# Side-chain substitutions in a minibinder against glutaredoxin C4

The target was glutaredoxin C4 from flowering plants (Mesangiospermae), a member of a family of small thiol redox proteins.

Target sequence: MKMLRWSMFITLTLLTVLPFLFENGTEASNSASAFVQNAIYSNRITIFSKSYCPYCLRAKRVFVELNEQPFVIELDLRDDGYQIQGVLLDLIGRRTVPQVFVYGKHIGGSDDLSAAVQSGELQKLLKSS

The site had two parts. One was a largely helical, hydrophobic stretch near the N-terminus, from about Leu4 to Gly25. The other was a mixed polar and nonpolar patch that included Lys50, Leu75, Tyr82, Gln85, Asp90 and Arg95.

The starting binder had 84 residues in two helices and could not be placed reliably on the target. All structures and outcomes here were predicted by computation, and none was measured.

Starting sequence: SKEELLKKIDIQMIKYEIELQMTIATYYEMKKIYEELIKLALKNGDDEEFERLKLESKKFEIKMKIKAIKILIKMIILMIIANN

Structure prediction before any mutation:
């Protein structure tokens, strides 16, 4: 009967301690992380942007001139823009704009995109699927 | 006597249960605070503070889990003693 004497304490302890010990404790917003993953992998071209940024306008123009329609995320116009920037910082180590993805591959910012255009690698990547 | 020993063990078990539940409650309270401070750091564009808070929050989580495990081990030892 000694096990019965402690059974309520054991039950209460297990109900509270096990969830606590196995909690991931991860910091990132689940909805913002899901949004970023969906944006990157459900679109051919994704640009994380701010509406007032000249480098972002340049990045958008590159794709317009290639007859492409990028999926553009304007971080400054979204209520969750700061959470999205946090996800980008975790994912690629940067929160600056623009950040360009093509077929899920991180191209980089404005200078990286320009280099990819000049080398022909961007055009090659856009045709490979 | 054995009855006196078991009463002392019962009292100590209650103390450990309270300490354990307070450890868990403290963790969840501080987790809420860290989450709000991290949101503020992101809103302010403070990358250094964001990285600092993430690291500090992880260290705190590990510390609190280790504390809880130490309390659980003490409770297990008391249960073994009580069964002898």
């Amino acid at each position: 009967m000694k096990m019965l004497r402690w059974s309520m304490f054991i039950t209460l302890t297990l109900l509270t301690v096990l969830p606590f010990l196995f909690e991931n404790g991860t910091e990132a917003s689940n909805s913002a992380s899901a949004f970023v993953q969906n944006a990157i992998y459900s679109n051919r071209i994704t640009i994380f942007s701010k509406s007032y940024c000249p480098y972002c306008l340049r990045a958008k123009r590159v794709f317009v001139e290639l007859n492409e329609q990028p999926f553009v995320i304007e971080l400054d116009l979204r209520d969750d823009g700061y959470q999205i920037q946090g996800v980008l910082l975790d994912l690629i180590g940067r929160r600056t704009v623009p950040q360009v993805f093509v077929y899920g591959k991180h191209i980089g910012g404005s200078d990286d995109l320009s280099a990819a255009v000049q080398s022909g690698e961007l055009q090659k990547l856009l045709k490979s699927s | 006597s054995k009855e006196e020993l078991l009463k002392k063990i019962d009292i100590q078990m209650i103390k450990y249960e309270i300490e354990l539940q307070m450890t868990i409650a403290t963790y969840y309270e501080m987790k809420k605070i860290y989450e709000e401070l991290i949101k503020l750091a992101l809103k302010n564009g403070d990358d250094e503070e964001f990285e600092r808070l993430k690291l500090e929050s992880k260290k705190f989580e590990i510390k609190m889990k280790i504390k809880a495990i130490k309390i659980l081990i003490k409770m297990i030892i008391l249960m073994i003693i009580a069964n002898n």

## Trial 1: lysine 2 to aspartate, glutamate 17 to asparagine, tyrosine 27 to leucine, leucine 72 to methionine

With these substitutions included, the binder was predicted to track the starting design closely. Position 72 lay in helix 2 and the others in helix 1. Neither version had a dependable pose from which to read contacts, and the starting design remained the current lead.

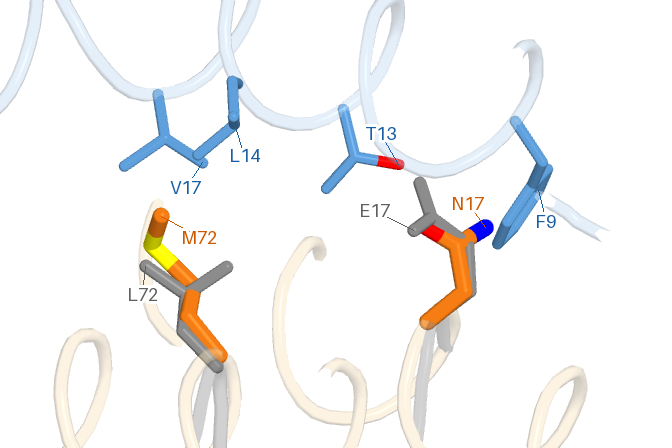
Leucine 72 to methionine and glutamate 17 to asparagine, with the old binder laid onto the new pose, old side chains gray, new ones orange, and target Phe9, Thr13, Leu14 and Val17 blue. The close-ups each come from a single predicted structure, whose polar contacts are dashed; only those that persist from model to model count as bonds in the text.

## Trial 2: leucine 42 to phenylalanine, glutamate 61 to arginine

Here one substitution in each helix was examined, and predicted binding was greatly enhanced. A defined pose emerged, with binder Phe42 resting against target Leu75, Asp76, Gly81, Tyr82 and Gln85. Binder Arg61 hydrogen-bonded to the backbone of target Asn24. The broad aromatic ring plausibly anchored helix 1, although its effect was not separated from the arginine's. Both were carried forward.

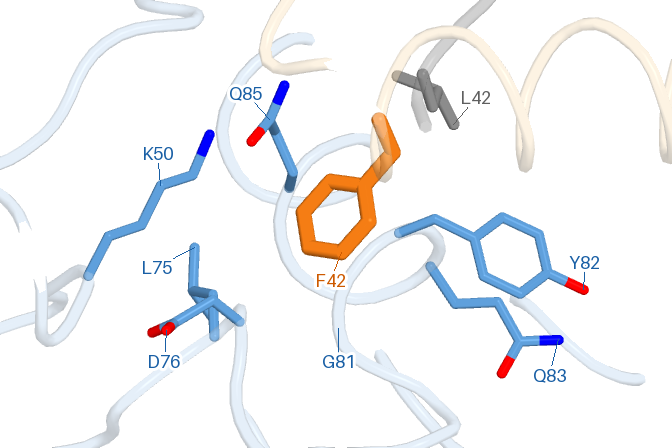
Leucine 42 to phenylalanine, among target Leu75, Asp76, Gly81, Tyr82 and Gln85.

## Trial 3: glutamate 17 to glutamine, lysine 54 to tyrosine

The prediction was that this pair might render the binder more potent than the current lead. In helix 2, Lys54 had formed a salt bridge with target Asp90. Tyr54 kept the packing against target Gly86 and Leu89 and hydrogen-bonded to Asp90 and the Gly86 backbone, while binder Lys58 took over the salt bridge. A flat ring may suit the surface that a glycine leaves open. Binder Gln17 still bonded to target Thr13 but left Phe9. Both substitutions were kept.

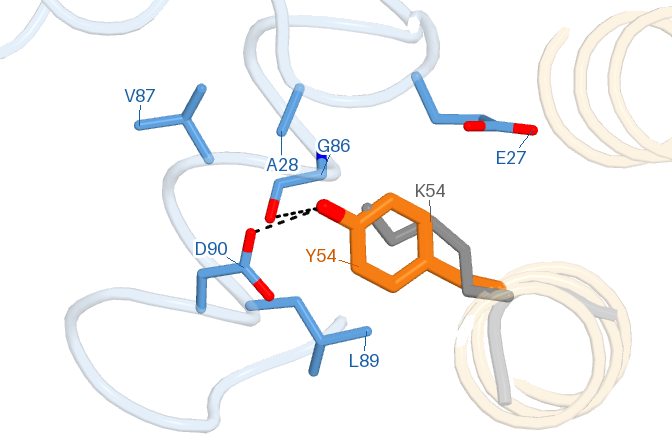
Lysine 54 to tyrosine, beside target Gly86, Leu89 and Asp90.

## Trial 4: leucine 6 to glutamate, methionine 13 to leucine

The modelled effect of these helix 1 substitutions was a probable wash. Binder Glu6 added a salt bridge to target Lys2, and binder Leu13 touched target Phe9 as well as Trp6. The extra contacts brought no evident benefit, and neither change was kept.

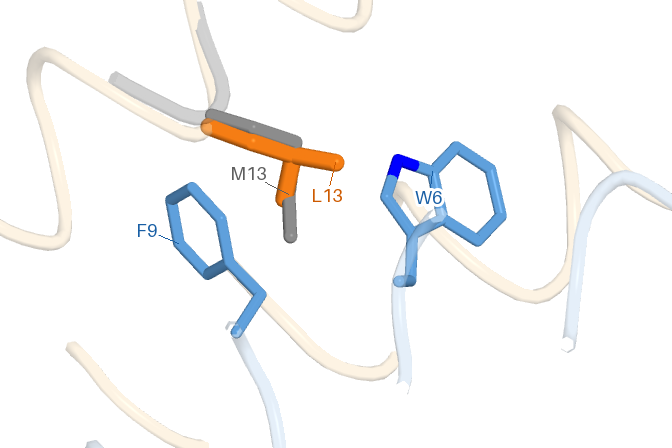
Methionine 13 to leucine, near target Trp6 and Phe9.

## Trial 5: tyrosine 27 to histidine, phenylalanine 42 to isoleucine

With these substitutions, the modelled complex seemed far more loosely bound. Binder His27 preserved the contact with target Phe20 and the hydrogen bond to Glu23. Binder Ile42, however, reached only target Tyr82, and binder Asp47 lost its bond to target Gln85. The shorter, branched side chain probably could not fill the ring's place. The current lead stood.

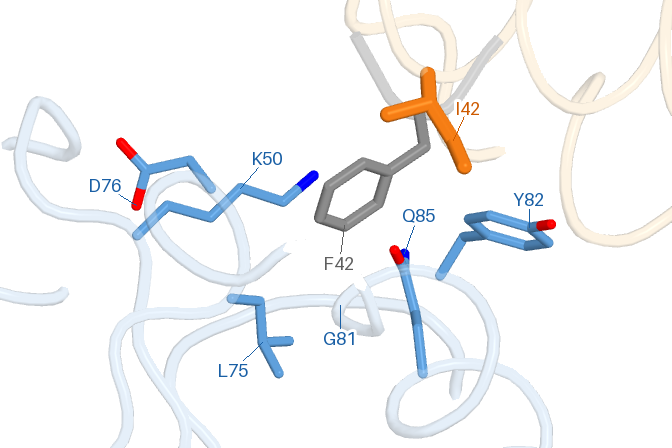
Phenylalanine 42 to isoleucine, with target Leu75, Tyr82 and Gln85.

## Trial 6: glutamine 21 to leucine, phenylalanine 42 to tyrosine, aspartate 47 to asparagine, tyrosine 54 to lysine

As long as it carried this set, the binder was predicted to fall far short of the current lead. No reliable pose remained. The set removed the charge that binder Asp47 had paired with target Lys50, the amide that binder Gln21 had offered target Thr16, and the ring at 54. It also added a hydroxyl at the closely packed position 42. Any of these could have mattered, and all were dropped.

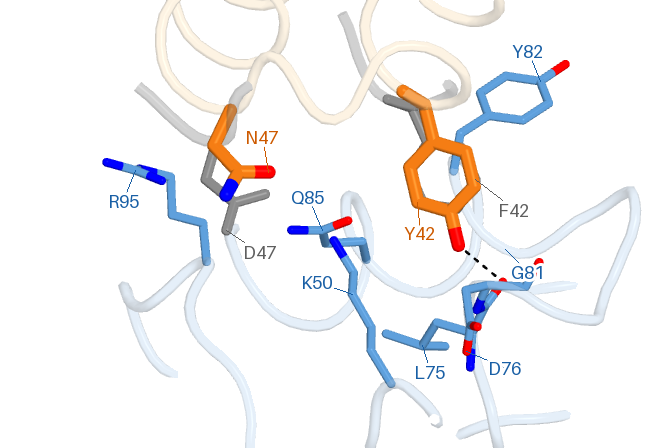
Phenylalanine 42 to tyrosine and aspartate 47 to asparagine, with target Lys50, Tyr82, Gln85 and Arg95.

## Trial 7: phenylalanine 42 to aspartate, lysine 65 to arginine

When this pair was examined, predicted binding was sharply diminished. Binder Asp42 gained a salt bridge to target Arg95 but packed only against Tyr82. Binder Arg65 shifted to target Asn24, giving up Phe20, Leu21 and the lysine's backbone hydrogen bonds. New charge pairing apparently did not repay these losses, and the pair was discarded.

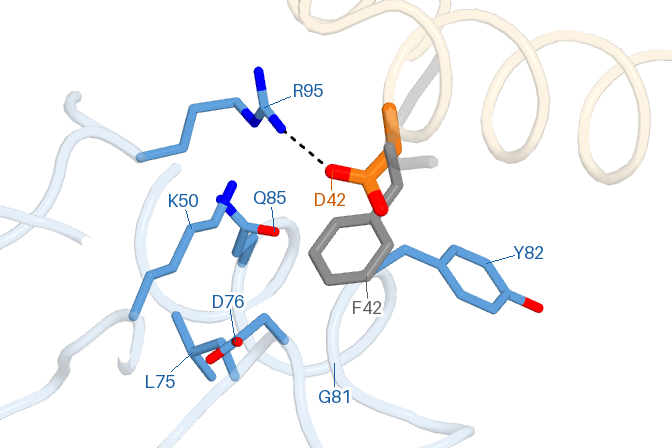
Phenylalanine 42 to aspartate, near target Lys50, Tyr82 and Arg95.

## Trial 8: threonine 26 to isoleucine, serine 57 to alanine

These substitutions were expected to leave the binder about as potent as the current lead. Neither position, one in each helix, held a lasting contact with the target before or after, which probably explained the indifference. Neither change was adopted.

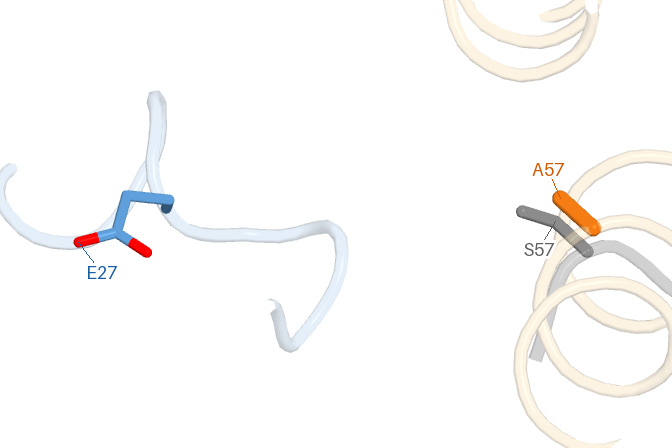
Serine 57 to alanine, with target Glu27.

## Trial 9: aspartate 10 to tyrosine, tyrosine 28 to phenylalanine

The computed verdict on this helix 1 pair was a probable draw. Binder Tyr10 exchanged a salt bridge with target Arg5 for packing against Phe9. Binder Phe28 settled against target Phe20 and Glu23, which the tyrosine had only grazed. Gains and losses may have cancelled, and the current lead was unchanged.

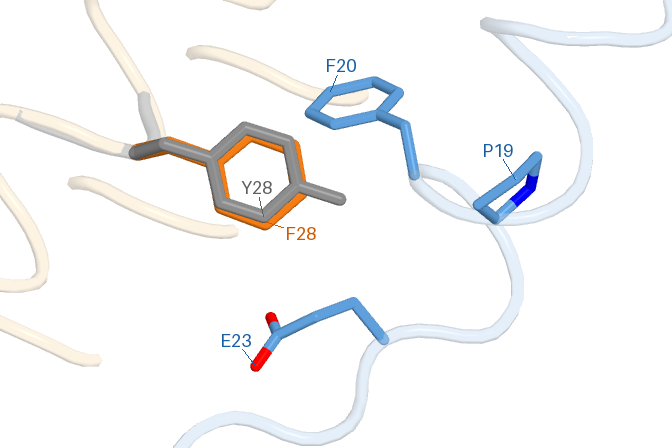
Tyrosine 28 to phenylalanine, beside target Pro19, Phe20 and Glu23.

## Trial 10: tyrosine 16 to aspartate, lysine 31 to arginine, isoleucine 69 to valine, leucine 72 to tyrosine

With this set, the predicted complex seemed more tightly bound. In helix 2, Leu72 had touched target Val17, whereas Tyr72 lay along target Ile10, Thr13 and Leu14 and hydrogen-bonded to the Ile10 backbone. Binder Arg31 kept the salt bridge to target Glu23, binder Val69 stayed on target Leu21, and position 16 remained off the interface. Tyr72 was the likeliest contributor, though it was not isolated. The whole set was carried forward.

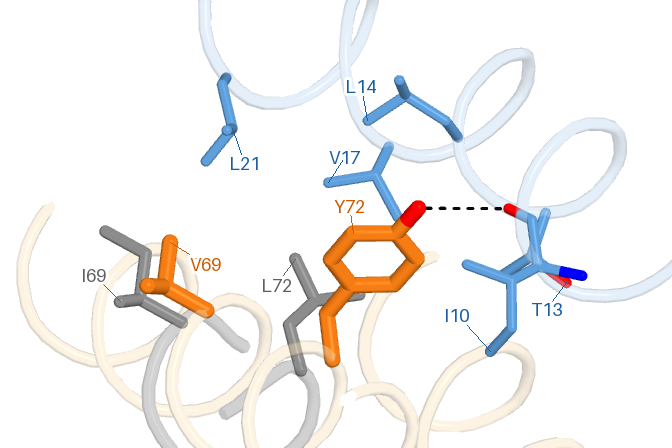
Leucine 72 to tyrosine and isoleucine 69 to valine, with target Ile10, Thr13, Leu14, Val17 and Leu21.

## Trial 11: aspartate 10 to phenylalanine, tyrosine 27 to tryptophan, tyrosine 28 to aspartate, isoleucine 38 to valine

With these helix 1 changes included, the binder was predicted to underperform the current lead. Binder Phe10 lost the polar links to target Arg5 and Trp6, binder Asp28 left target Phe20, and binder Val38 no longer reached target Glu27. Binder Trp27 behaved much like the tyrosine. The cost may have been spread over several positions, and nothing was kept.

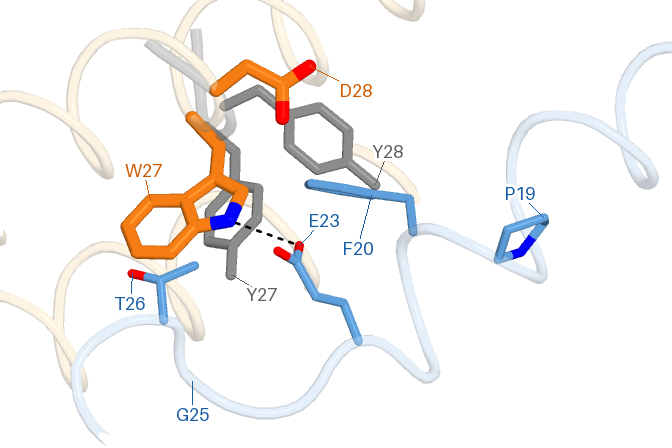
Tyrosine 27 to tryptophan and tyrosine 28 to aspartate, near target Pro19, Phe20 and Glu23.

## Trial 12: tyrosine 27 to arginine, phenylalanine 50 to glutamate

Here two rings gave way to charges, and computed binding was greatly diminished. In helix 2, Phe50 had covered target Tyr82, Gln85 and Gly86. Glu50 instead formed salt bridges with target Lys50 and Arg95, while binder Arg27 paired with target Glu23. Charged groups are costly to remove from water, which may be why these bridges did not replace the packing. Both were dropped.

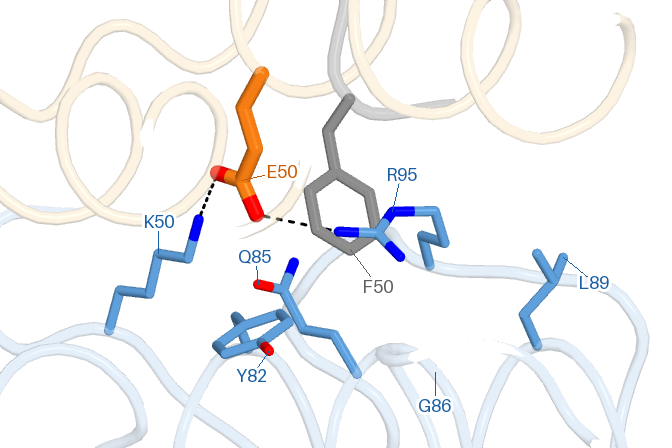
Phenylalanine 50 to glutamate, among target Lys50, Tyr82, Gln85, Gly86 and Arg95.

## Trial 13: glutamine 17 to glutamate, tyrosine 27 to serine

Modelling suggested that this pair might make the binder more potent than the current lead. Binder Glu17, the starting residue restored, kept its contact with target Phe9 and its hydrogen bond to Thr13, and now also packed against Thr13. Binder Ser27 still touched target Phe20 but released Glu23. These small shifts did not clearly explain the gain. Both were kept.

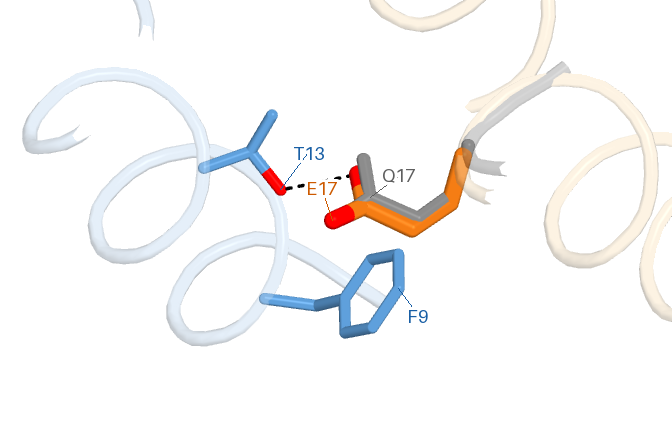
Glutamine 17 to glutamate, beside target Phe9 and Thr13.

## Trial 14: isoleucine 24 to glutamine, phenylalanine 42 to serine

The predicted effect of these helix 1 substitutions was a probable impairment. Binder Gln24 gained hydrogen bonds to target Thr16 but lost Val17. Binder Ser42 bonded to target Gln85 but lost Leu75, Asp76 and Gly81. Polar bonds again seemed a poor exchange for nonpolar surface, and the current lead stood.

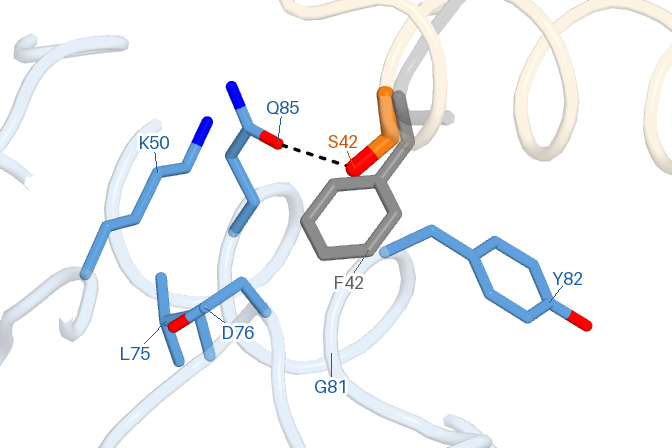
Phenylalanine 42 to serine, with target Leu75, Asp76, Gly81, Tyr82 and Gln85.

## Trial 15: aspartate 10 to asparagine, tyrosine 72 to arginine

With this pair, the modelled complex seemed more loosely bound. The binder's neutral Asn10 lost the salt bridge to target Arg5. Binder Arg72 reached target Phe9 and bonded to Thr13 but left Ile10 and Leu14, a hydrophobic surface probably ill suited to its charge. Neither was retained.

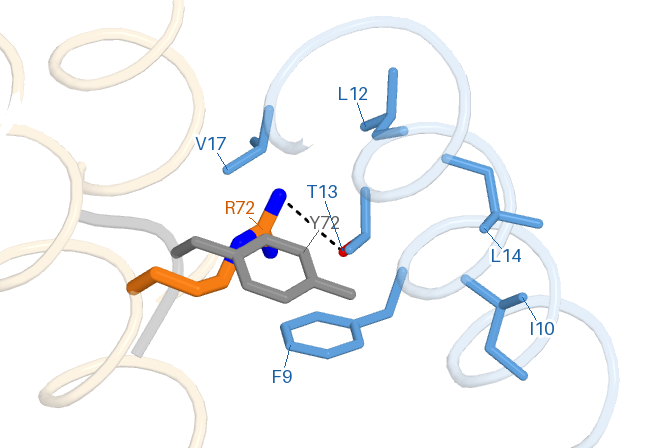
Tyrosine 72 to arginine, near target Phe9, Ile10, Thr13 and Leu14.

## Trial 16: leucine 20 to alanine, isoleucine 38 to valine

As long as these smaller helix 1 residues were present, the binder was expected to trail the current lead. Binder Leu20 had rested on target Val17, whereas Ala20 only brushed target Thr13. Binder position 38 scarcely met target Tyr82 in either form. Lost hydrophobic contact at 20 was a plausible cause, and both changes were set aside.

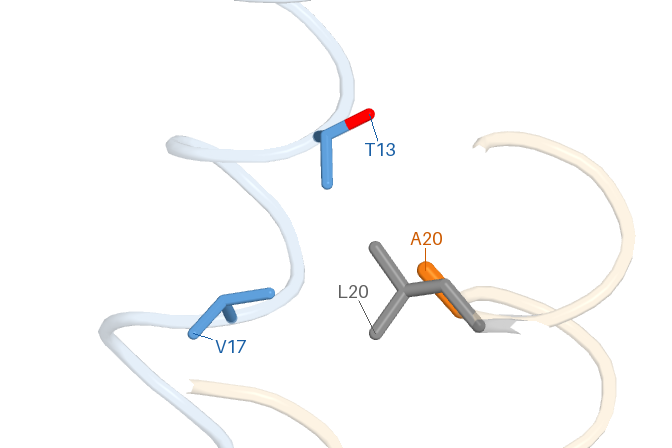
Leucine 20 to alanine, with target Thr13 and Val17.

## Trial 17: leucine 20 to asparagine, phenylalanine 50 to leucine

When these substitutions were examined, predicted binding fell steeply. Binder Asn20 moved from target Val17 to Thr13. Binder Leu50 held target Gln85 but lost Tyr82 and Gly86, suggesting that hydrophobicity without the ring's breadth was insufficient, although position 20 may have shared the cost. The current lead was retained.

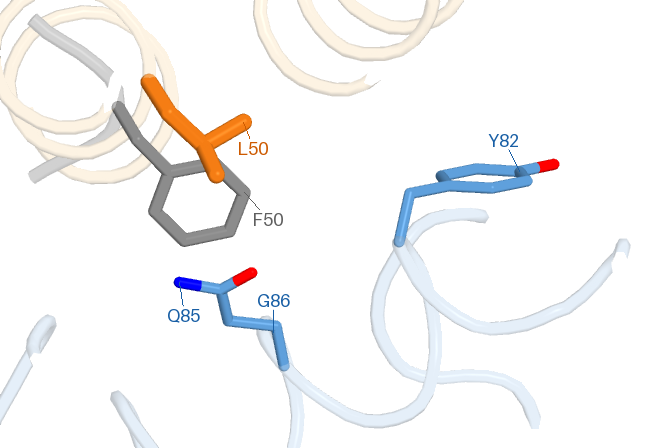
Phenylalanine 50 to leucine, beside target Tyr82, Gln85 and Gly86.

## Trial 18: lysine 65 to tryptophan, methionine 79 to tryptophan

By prediction, these helix 2 substitutions might render the binder less potent than the current lead. Binder Trp65 kept target Leu21 but lost Phe20 and the backbone bond to Glu23. Binder Trp79 gained target Leu4 and a backbone bond to Arg5 but left Ser7. The added bulk may have disturbed other packing, since binder Tyr72 no longer lay against target Ile10. Neither was kept.

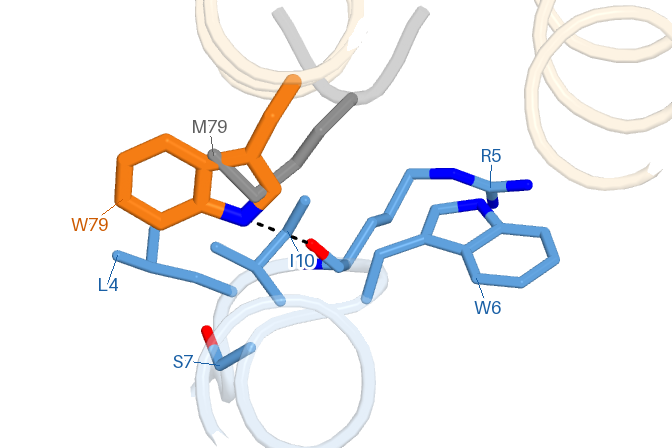
Methionine 79 to tryptophan, among target Leu4, Arg5, Trp6, Ser7 and Ile10.

## Trial 19: phenylalanine 50 to asparagine, methionine 64 to tyrosine

The computed result for this helix 2 pair was a probable impairment, and a large one. Binder Asn50 hydrogen-bonded to target Arg95 but gave up the ring's packing, and binder Asp47 lost target Gln85 and Arg95. Binder position 64 only skimmed target Phe20 before and after, so the loss of Phe50 was the likelier cause. Both were dropped.

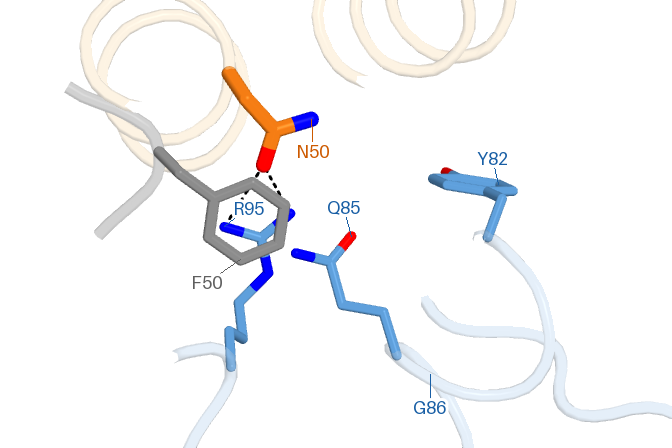
Phenylalanine 50 to asparagine, with target Tyr82, Gln85, Gly86 and Arg95.

## The final design and what the target favored

The best design came from trial 13 and combined the substitutions of trials 2, 3, 10 and 13. It differed from the start by Asp16, Ser27, Arg31, Phe42, Tyr54, Arg61, Val69 and Tyr72. It was predicted to bind far better, with a confidently modelled interface.

Final sequence: SKEELLKKIDIQMIKDEIELQMTIATSYEMRKIYEELIKLAFKNGDDEEFERLYLESKKFRIKMKIKAVKIYIKMIILMIIANN

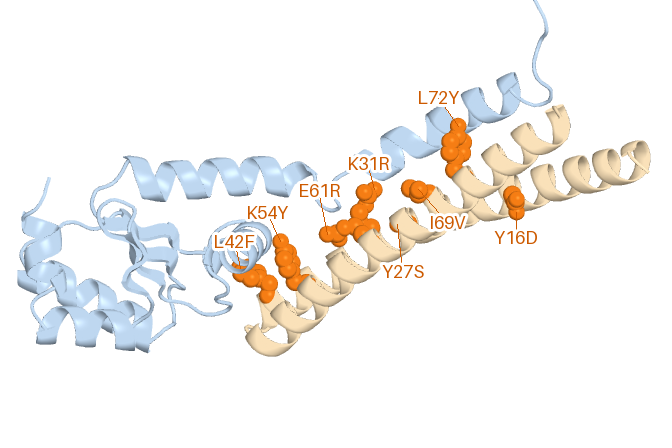
The final complex, with the target pale blue, the binder pale orange and the side chains that differ from the start as orange spheres.

Because substitutions always came in groups, individual preferences remained inferences. The predictions most consistently favored phenylalanine at binder positions 42 and 50, against the target patch around Tyr82 and Gln85. Nearby, the favored designs placed Tyr54 over target Gly86 and Asp90, and paired binder Asp47 with target Lys50.

Along the target's N-terminal helix, the predictions favored nonpolar Leu20 and Ile24 on the binder, with Tyr72 supplying both packing and a backbone hydrogen bond. At the edges, binder Asp10 and Arg31 complemented target Arg5 and Glu23, and binder Lys65 bonded to the target backbone. Binder positions 6, 13, 26 and 57 tolerated the changes tried, and position 27 did not need a ring.

The predictions argued against replacing either key phenylalanine, even with an aliphatic residue, against making position 20 small or polar, and against placing tryptophans at both 65 and 79. Above all, they disfavored giving up broad packing for new salt bridges or hydrogen bonds.